Scientist: The target is Peptidase C39-like domain-containing protein from Treponema: MIDTILKQNSKGMYKDIREVGCFFVSCLTIAQMKEGKTLTVEQYNSLWDEAHKAGYMYERRVLVSDKIINLAFKSLGSSKKAFEVGTDQADFYDWVKSHPDYKKVDACIEKIEQEEGAAYPYHFRVVNKEGELLFDPYSPQVKKGGSERIIWYRIIDKA

The starting minibinder is: METIDVTEESLYYVVIIEKPKGILSSVTNDKEEGYKTYKELKSKGVNVYFEEMTVKELLKLMGY

Here is the predicted structure of the unmutated complex.
Amino acid sequence: MIDTILKQNSKGMYKDIREVGCFFVSCLTIAQMKEGKTLTVEQYNSLWDEAHKAGYMYERRVLVSDKIINLAFKSLGSSKKAFEVGTDQADFYDWVKSHPDYKKVDACIEKIEQEEGAAYPYHFRVVNKEGELLFDPYSPQVKKGGSERIIWYRIIDKA
Amino acid sequence: METIDVTEESLYYVVIIEKPKGILSSVTNDKEEGYKTYKELKSKGVNVYFEEMTVKELLKLMGY
């Protein structure tokens, strides 16, 4: 299943997705992983447009990531919804263990710092709540220089 | 779906967990939804506040 989830640099993706779409693709990946279903290149492009139209993105930057996950759930025929629980710098792990909702975290996206000399300073990828990599939206895997922050999501199945 | 024309002055509604660091909990462009999230977290005993931000301010908070 995870091996069939598309990377941002797959053929047919919009140029913007291929170049800077790692956060967006990470959001779509979470929905696909939770449903055990995959999206097509055409759906990636369509959801990119829809996310911009809805105000969830601004000039290729994700602003409202849980709503993008929810657009993907909807495209997959799911009634599930993601809600952002929190986001903070990498030391959030110590704080999150004391947070009353820690056990309810269902998905995470990590913003990493790329290694020195990379074309872009940051990259987004799907991790578990322990910070272990589950899916890198880019192929080949982007080398991690550091961690800038982690975004935590709770996923509720309202059906 | 109605298209939203987003600019740097567009307003987003943010719930922030009150700690020494001010942890961002949620972001939405729907004020009623943002306030509902704030009320829900507050009812669960999470120490939060509700803030209106421009896109410019939000991008800075998010580390863009």

Every structure and outcome here comes from computation, not from an assay.

Does T3Y reduce how well the binder holds onto the target?

Colleague: No, the predicted hold is about the same. Tyrosine lies against target Lys53 much as threonine does, so a larger side chain at this loop position offers no evident advantage. The starting design remains the running best.

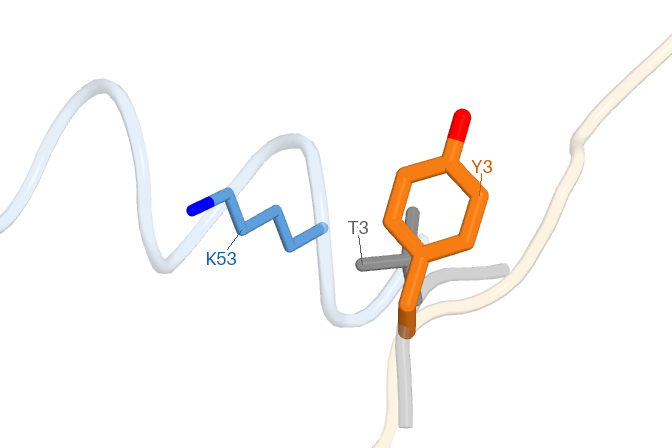
T3Y beside target Lys53, with the old side chain gray, the new one orange and target residues blue. Dashes in these pictures mark polar contacts in a single prediction; a bond that most other predictions lack is treated as absent in the text.

Scientist: Will I23Q, L24Y and V55K let the binder engage more strongly?

Colleague: No, less strongly, by prediction. In the binder's second strand, Gln23 keeps target Asp88 but loses Trp95, while Tyr24 touches target Thr87 without the former backbone hydrogen bond. Binder Lys55 still meets target Tyr58. The strand's losses may matter, but no replacement is isolated.

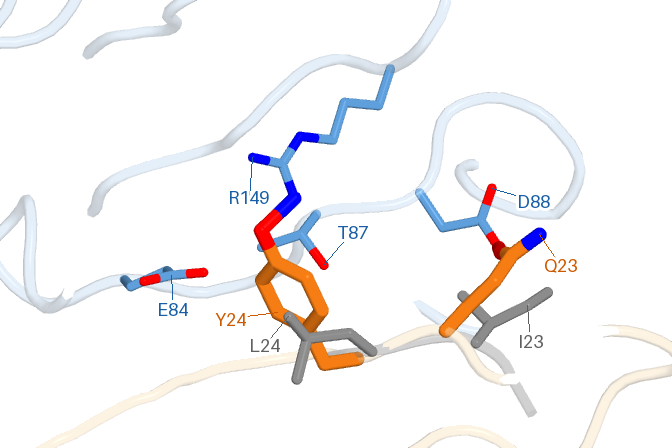
I23Q and L24Y near target Glu84, Thr87, Asp88 and Arg149, with the old binder overlaid on the new pose.

Scientist: Is binding gained or reduced with T3Y, V27L and Y64D?

Colleague: Predicted binding is reduced. The binder's terminal Tyr64 rests against target Arg61 and hydrogen-bonds to the backbone of target Val62; aspartate trades both for a salt bridge to target Lys111. Binder Leu27 meets target Leu63, which binder Leu58 leaves. T3Y alone is neutral, so suspicion falls on the other two.

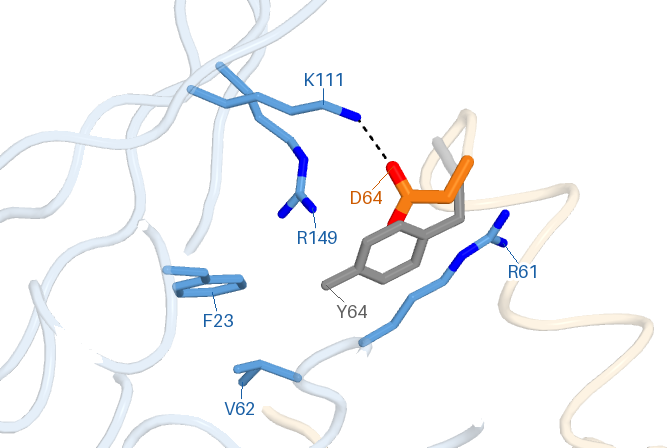
Y64D among target Phe23, Arg61, Val62, Lys111 and Arg149.

Scientist: Would the S25L, T28I, E33Y mutant be a stronger or weaker candidate?

Colleague: Far weaker, it seems, with no reliable placement predicted. Beforehand, binder Ser25 hydrogen-bonds to the backbone of target Val85, and binder Glu33 pairs with target Lys67, which binder Thr28 only grazes. Leucine lacks the hydroxyl and tyrosine the charge, possibly explaining the loss.

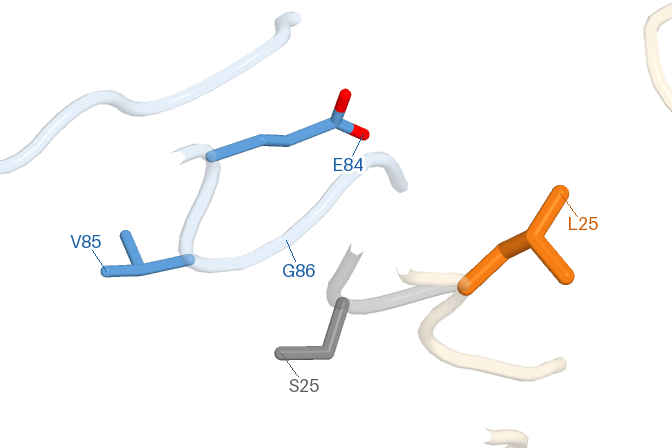
S25L beside target Glu84, Val85 and Gly86.

Scientist: Do T3Y, D5N and E8L compromise binding relative to the running best?

Colleague: No, they are a predicted improvement and carry forward. In the binder's opening loop, positions 3 and 8 still meet target Lys53 and Tyr58 respectively, and position 5 still has no steady partner. Two negative charges disappear, but the contacts don't explain the gain.

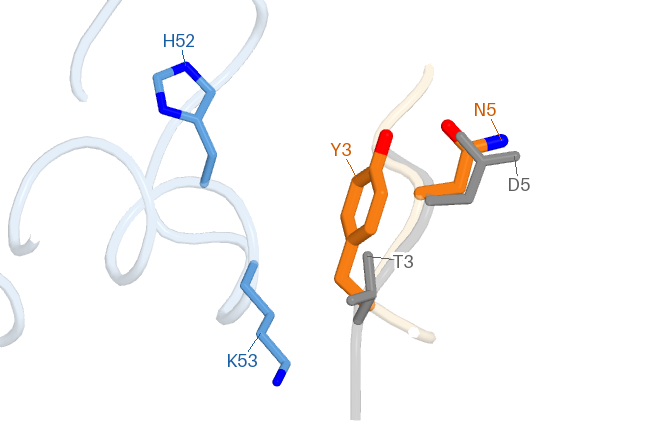
T3Y and D5N near target His52 and Lys53.

Scientist: Do Y12G, I17A and Y64Q loosen the hold?

Colleague: Yes, the modelled hold is greatly reduced. In the binder's first strand, Gly12 gives up contact with target Leu63 and Val64 and a hydrogen bond to target Gly55, while Ala17 loses target Trp95. Binder Gln64 still reaches target Arg61 and Val62. Lost hydrophobic surface plausibly contributes.

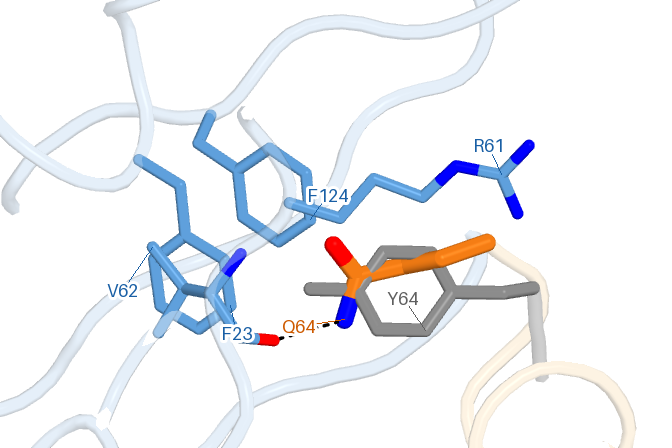
Y64Q among target Phe23, Arg61, Val62 and Phe124.

Scientist: Will L8S, I17K and L24G make engagement stronger?

Colleague: No, it is expected to weaken. Binder Ser8 only brushes target Tyr58, binder Lys17 leaves target Trp95, and binder Gly24 loses the backbone bond to target Thr87. Each replacement removes a hydrophobic side chain, and glycine may also loosen the strand.

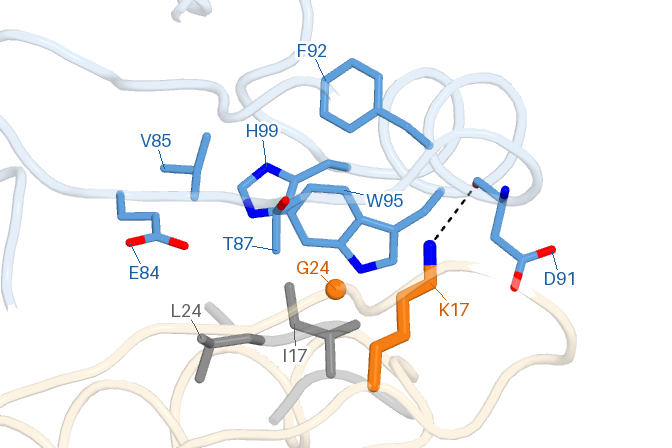
I17K and L24G near target Thr87, Phe92, Trp95 and His99.

Scientist: Is binding gained or reduced with E2P, T7F and L61Y?

Colleague: Sharply reduced, in the prediction. Binder positions 2 and 7 make little contact either way, but nearby Ile4 loses its contacts with target Lys53, Ala54 and Gly55. In the binder's second helix, Tyr61 loses a backbone bond to target Arg149. Both ends appear disturbed.

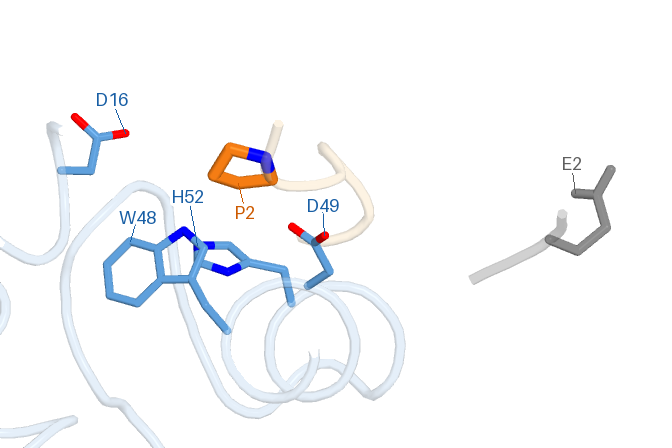
E2P near target Asp16, Trp48, Asp49 and His52, with the old binder overlaid on the new pose.

Scientist: Would the K19M, T37R, K39E mutant be a stronger or weaker candidate?

Colleague: Stronger, the prediction suggests, and it becomes the running best. Binder Met19 settles against target Trp95, which lysine only skims, although binder Ile17 loses that ring. From the binder's first helix, Arg37 gains a hydrogen bond to the backbone of target Val85; position 39 stays out of contact. Methionine's nonpolar surface and arginine's reach could both help.

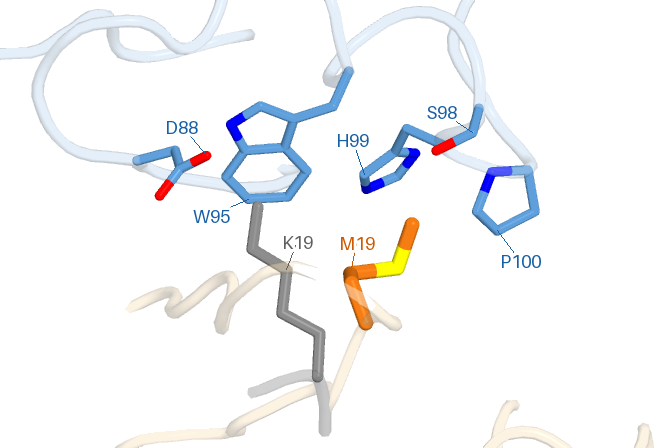
K19M near target Trp95, Ser98 and His99.

Scientist: Do I4R, N29L and R37L compromise binding?

Colleague: Yes, predicted binding suffers badly. Binder Leu29, in a loop, loses asparagine's hydrogen bond to the backbone of target Ala54, and binder Leu37 loses the one to target Val85. Leucine's side chain can supply neither. Binder Arg4 keeps the backbone bond to target Lys53.

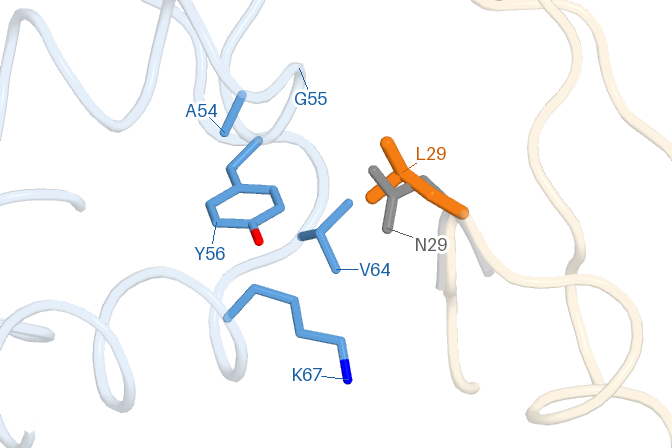
N29L among target Ala54, Gly55, Tyr56, Val64 and Lys67.

Scientist: Do Y3Q, V6W and S26R reduce the hold?

Colleague: Yes, the computed hold is reduced. Binder Gln3 scarcely reaches target Lys53, and position 6 shifts from target Tyr58 to Ala54 and Gly55. Binder Trp6 and Arg26 add hydrogen bonds to the target backbone, yet the binder's tail loses its bonds to target Arg149 and Lys111, perhaps outweighing them.

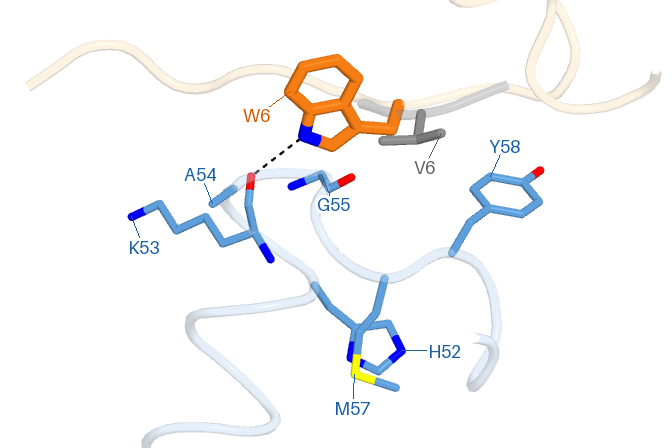
V6W near target Lys53, Ala54, Gly55 and Tyr58.

Scientist: Will Y64Q alone let the binder engage more strongly?

Colleague: No, far less strongly, as modelled. Tyrosine's contacts with target Arg61 and Val62 give way to just a backbone bond to Arg61. Binder Leu61 and Gly63 also lose their bonds to target Arg149 and Lys111, suggesting that the aromatic side chain seats the whole tail.

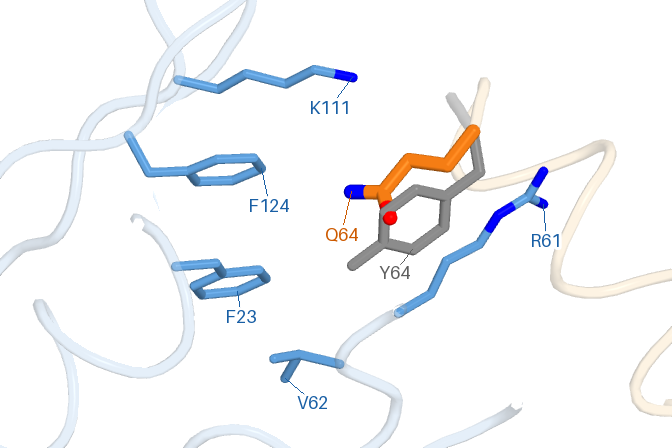
Y64Q among target Phe23, Arg61, Val62, Lys111 and Phe124.

Scientist: Is binding gained or reduced with Y3D, L8E and I23D?

Colleague: Neither; predicted binding is essentially unchanged, and the running best stays. Binder Asp3 still meets target Lys53, binder Glu8 eases off target Tyr58, and position 23 remains peripheral. That cautions against crediting binder Tyr3 or Leu8 alone for the earlier gain.

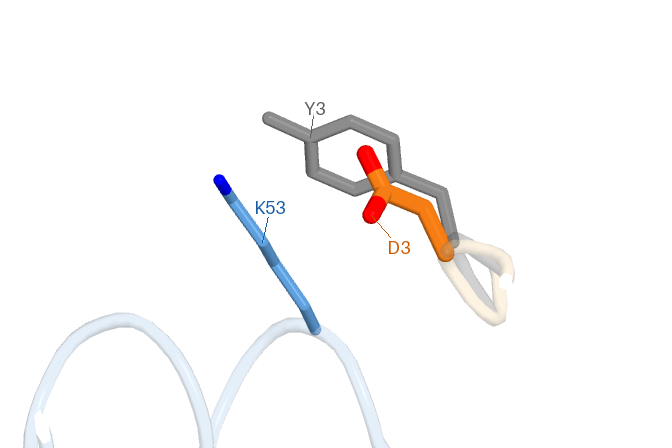
Y3D beside target Lys53.

Scientist: Would the I23Q mutant be stronger or weaker?

Colleague: Neither; it is predicted to be about equivalent and isn't kept. Binder Ile23 now only skims target Thr87, Asp88 and Trp95, so a polar replacement probably has little to disrupt, though binder Leu24 loses target His99.

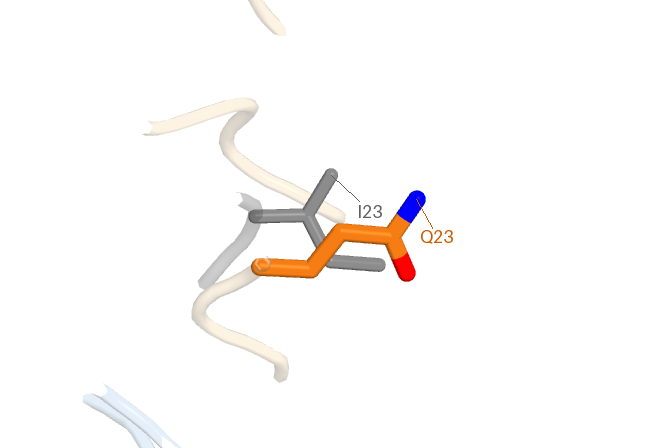
I23Q, with no target residue close enough to draw.

Scientist: Do M19S, I23D and R37L compromise binding?

Colleague: Yes, severely, by prediction. Binder Ser19 loses target Trp95, binder Leu37 loses target Val85, and binder Ser25 loses its backbone pairing with target Thr87. Binder Asp23 has no steady contact but is tolerated in another mutant, making the other replacements likelier causes.

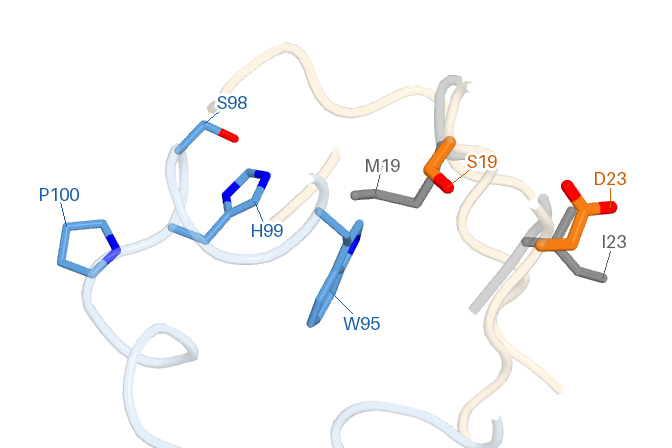
M19S and I23D near target Trp95, Ser98, His99 and Pro100.

Scientist: Does E33L weaken the hold?

Colleague: Yes, the predicted hold weakens. Leucine in the binder's first helix cannot maintain glutamate's salt bridge to target Lys67. Binder Asp30 picks up that lysine, apparently without making up the difference.

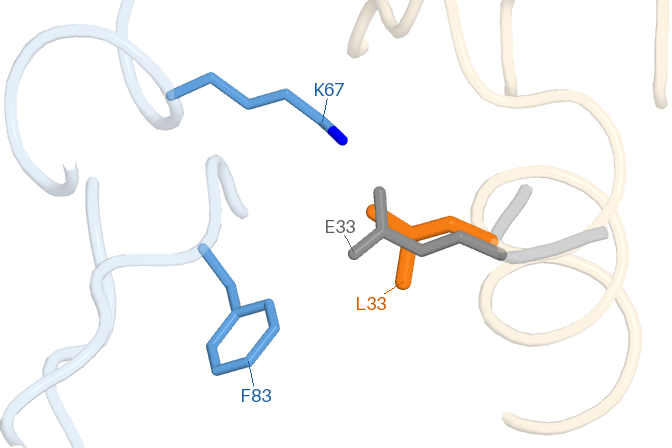
E33L near target Lys67 and Phe83.

Scientist: Will I4R alone let the binder engage more strongly?

Colleague: Yes, more strongly in the prediction, and it carries forward. Binder Arg4 gives up isoleucine's contacts with target Lys53 and Ala54, while binder Asn5 gains hydrogen bonds to the backbone of target His52 and Lys53. The benefit may come from a rearranged loop. It also points toward N29L or R37L in the earlier mutant containing I4R.

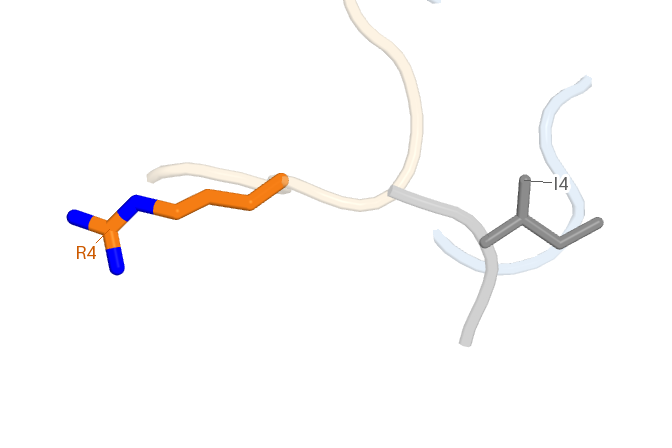
I4R with the old binder overlaid on the new pose and no target residue close enough to draw.

Scientist: Is binding gained or reduced with Y12S, V55M and L58I?

Colleague: Predicted binding is greatly reduced, leaving no trustworthy arrangement. In the running best, binder Tyr12 and Leu58 both contact target Leu63, and binder Val55 meets target Tyr58. Both mutants lacking Tyr12 fare very poorly, which suggests its ring matters, though neither isolates it.

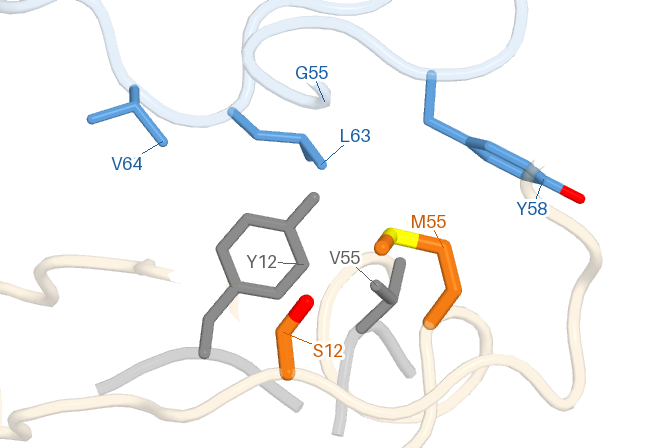
Y12S and V55M near target Gly55, Tyr58, Leu63 and Val64.

Scientist: With binder Arg4 in place, would I23Q make a stronger or weaker candidate?

Colleague: Neither; the prediction is again about level, so the running best stands. Either side chain only brushes target Thr87, Asp88 and Trp95, consistent with a tolerant edge position.

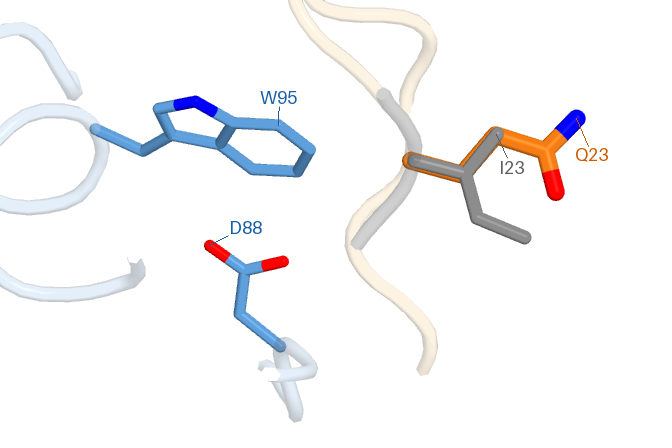
I23Q near target Asp88 and Trp95.

Scientist: Which design is best overall?

Colleague: The one carrying T3Y, I4R, D5N, E8L, K19M, T37R and K39E. It is predicted to bind far better than the start, with a confidently modelled interface: MEYRNVTLESLYYVVIIEMPKGILSSVTNDKEEGYKRYEELKSKGVNVYFEEMTVKELLKLMGY

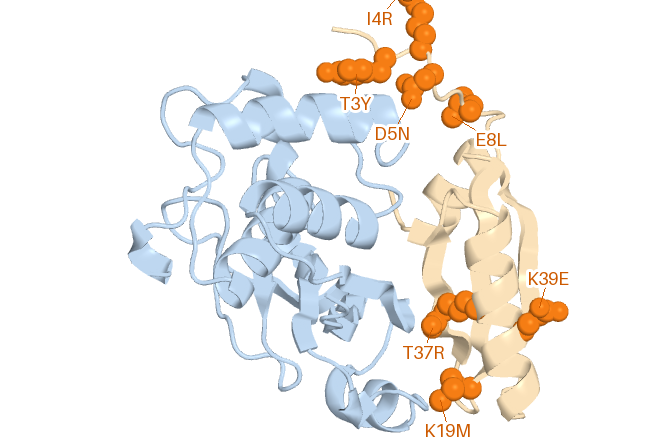
The final complex, with the target pale blue, the binder pale orange and side chains that differ from the start as orange spheres.

Scientist: What does this target want from a binder?

Colleague: The predictions most directly favor binder Tyr64 against target Arg61 and Val62, an acidic Glu33 opposite target Lys67, and Arg4 in a binder loop where Asn5 bonds to the target backbone.

Combined replacements give less certain support to an aromatic binder Tyr12 over target Leu63 and Val64, and to hydrophobic binder Met19 and Leu24 around target Trp95. They also favor hydrogen-bonding side chains at binder positions 29 and 37, reaching target Ala54 and Val85, and a small Ser25 where the binder's strand pairs with target Thr87.

Binder positions 3 and 23 tolerate variety. The predictions disfavor shrinking the tyrosine anchors, swapping polar partners for leucine, and changes that dislodge the binder's tail from target Lys111 and Arg149.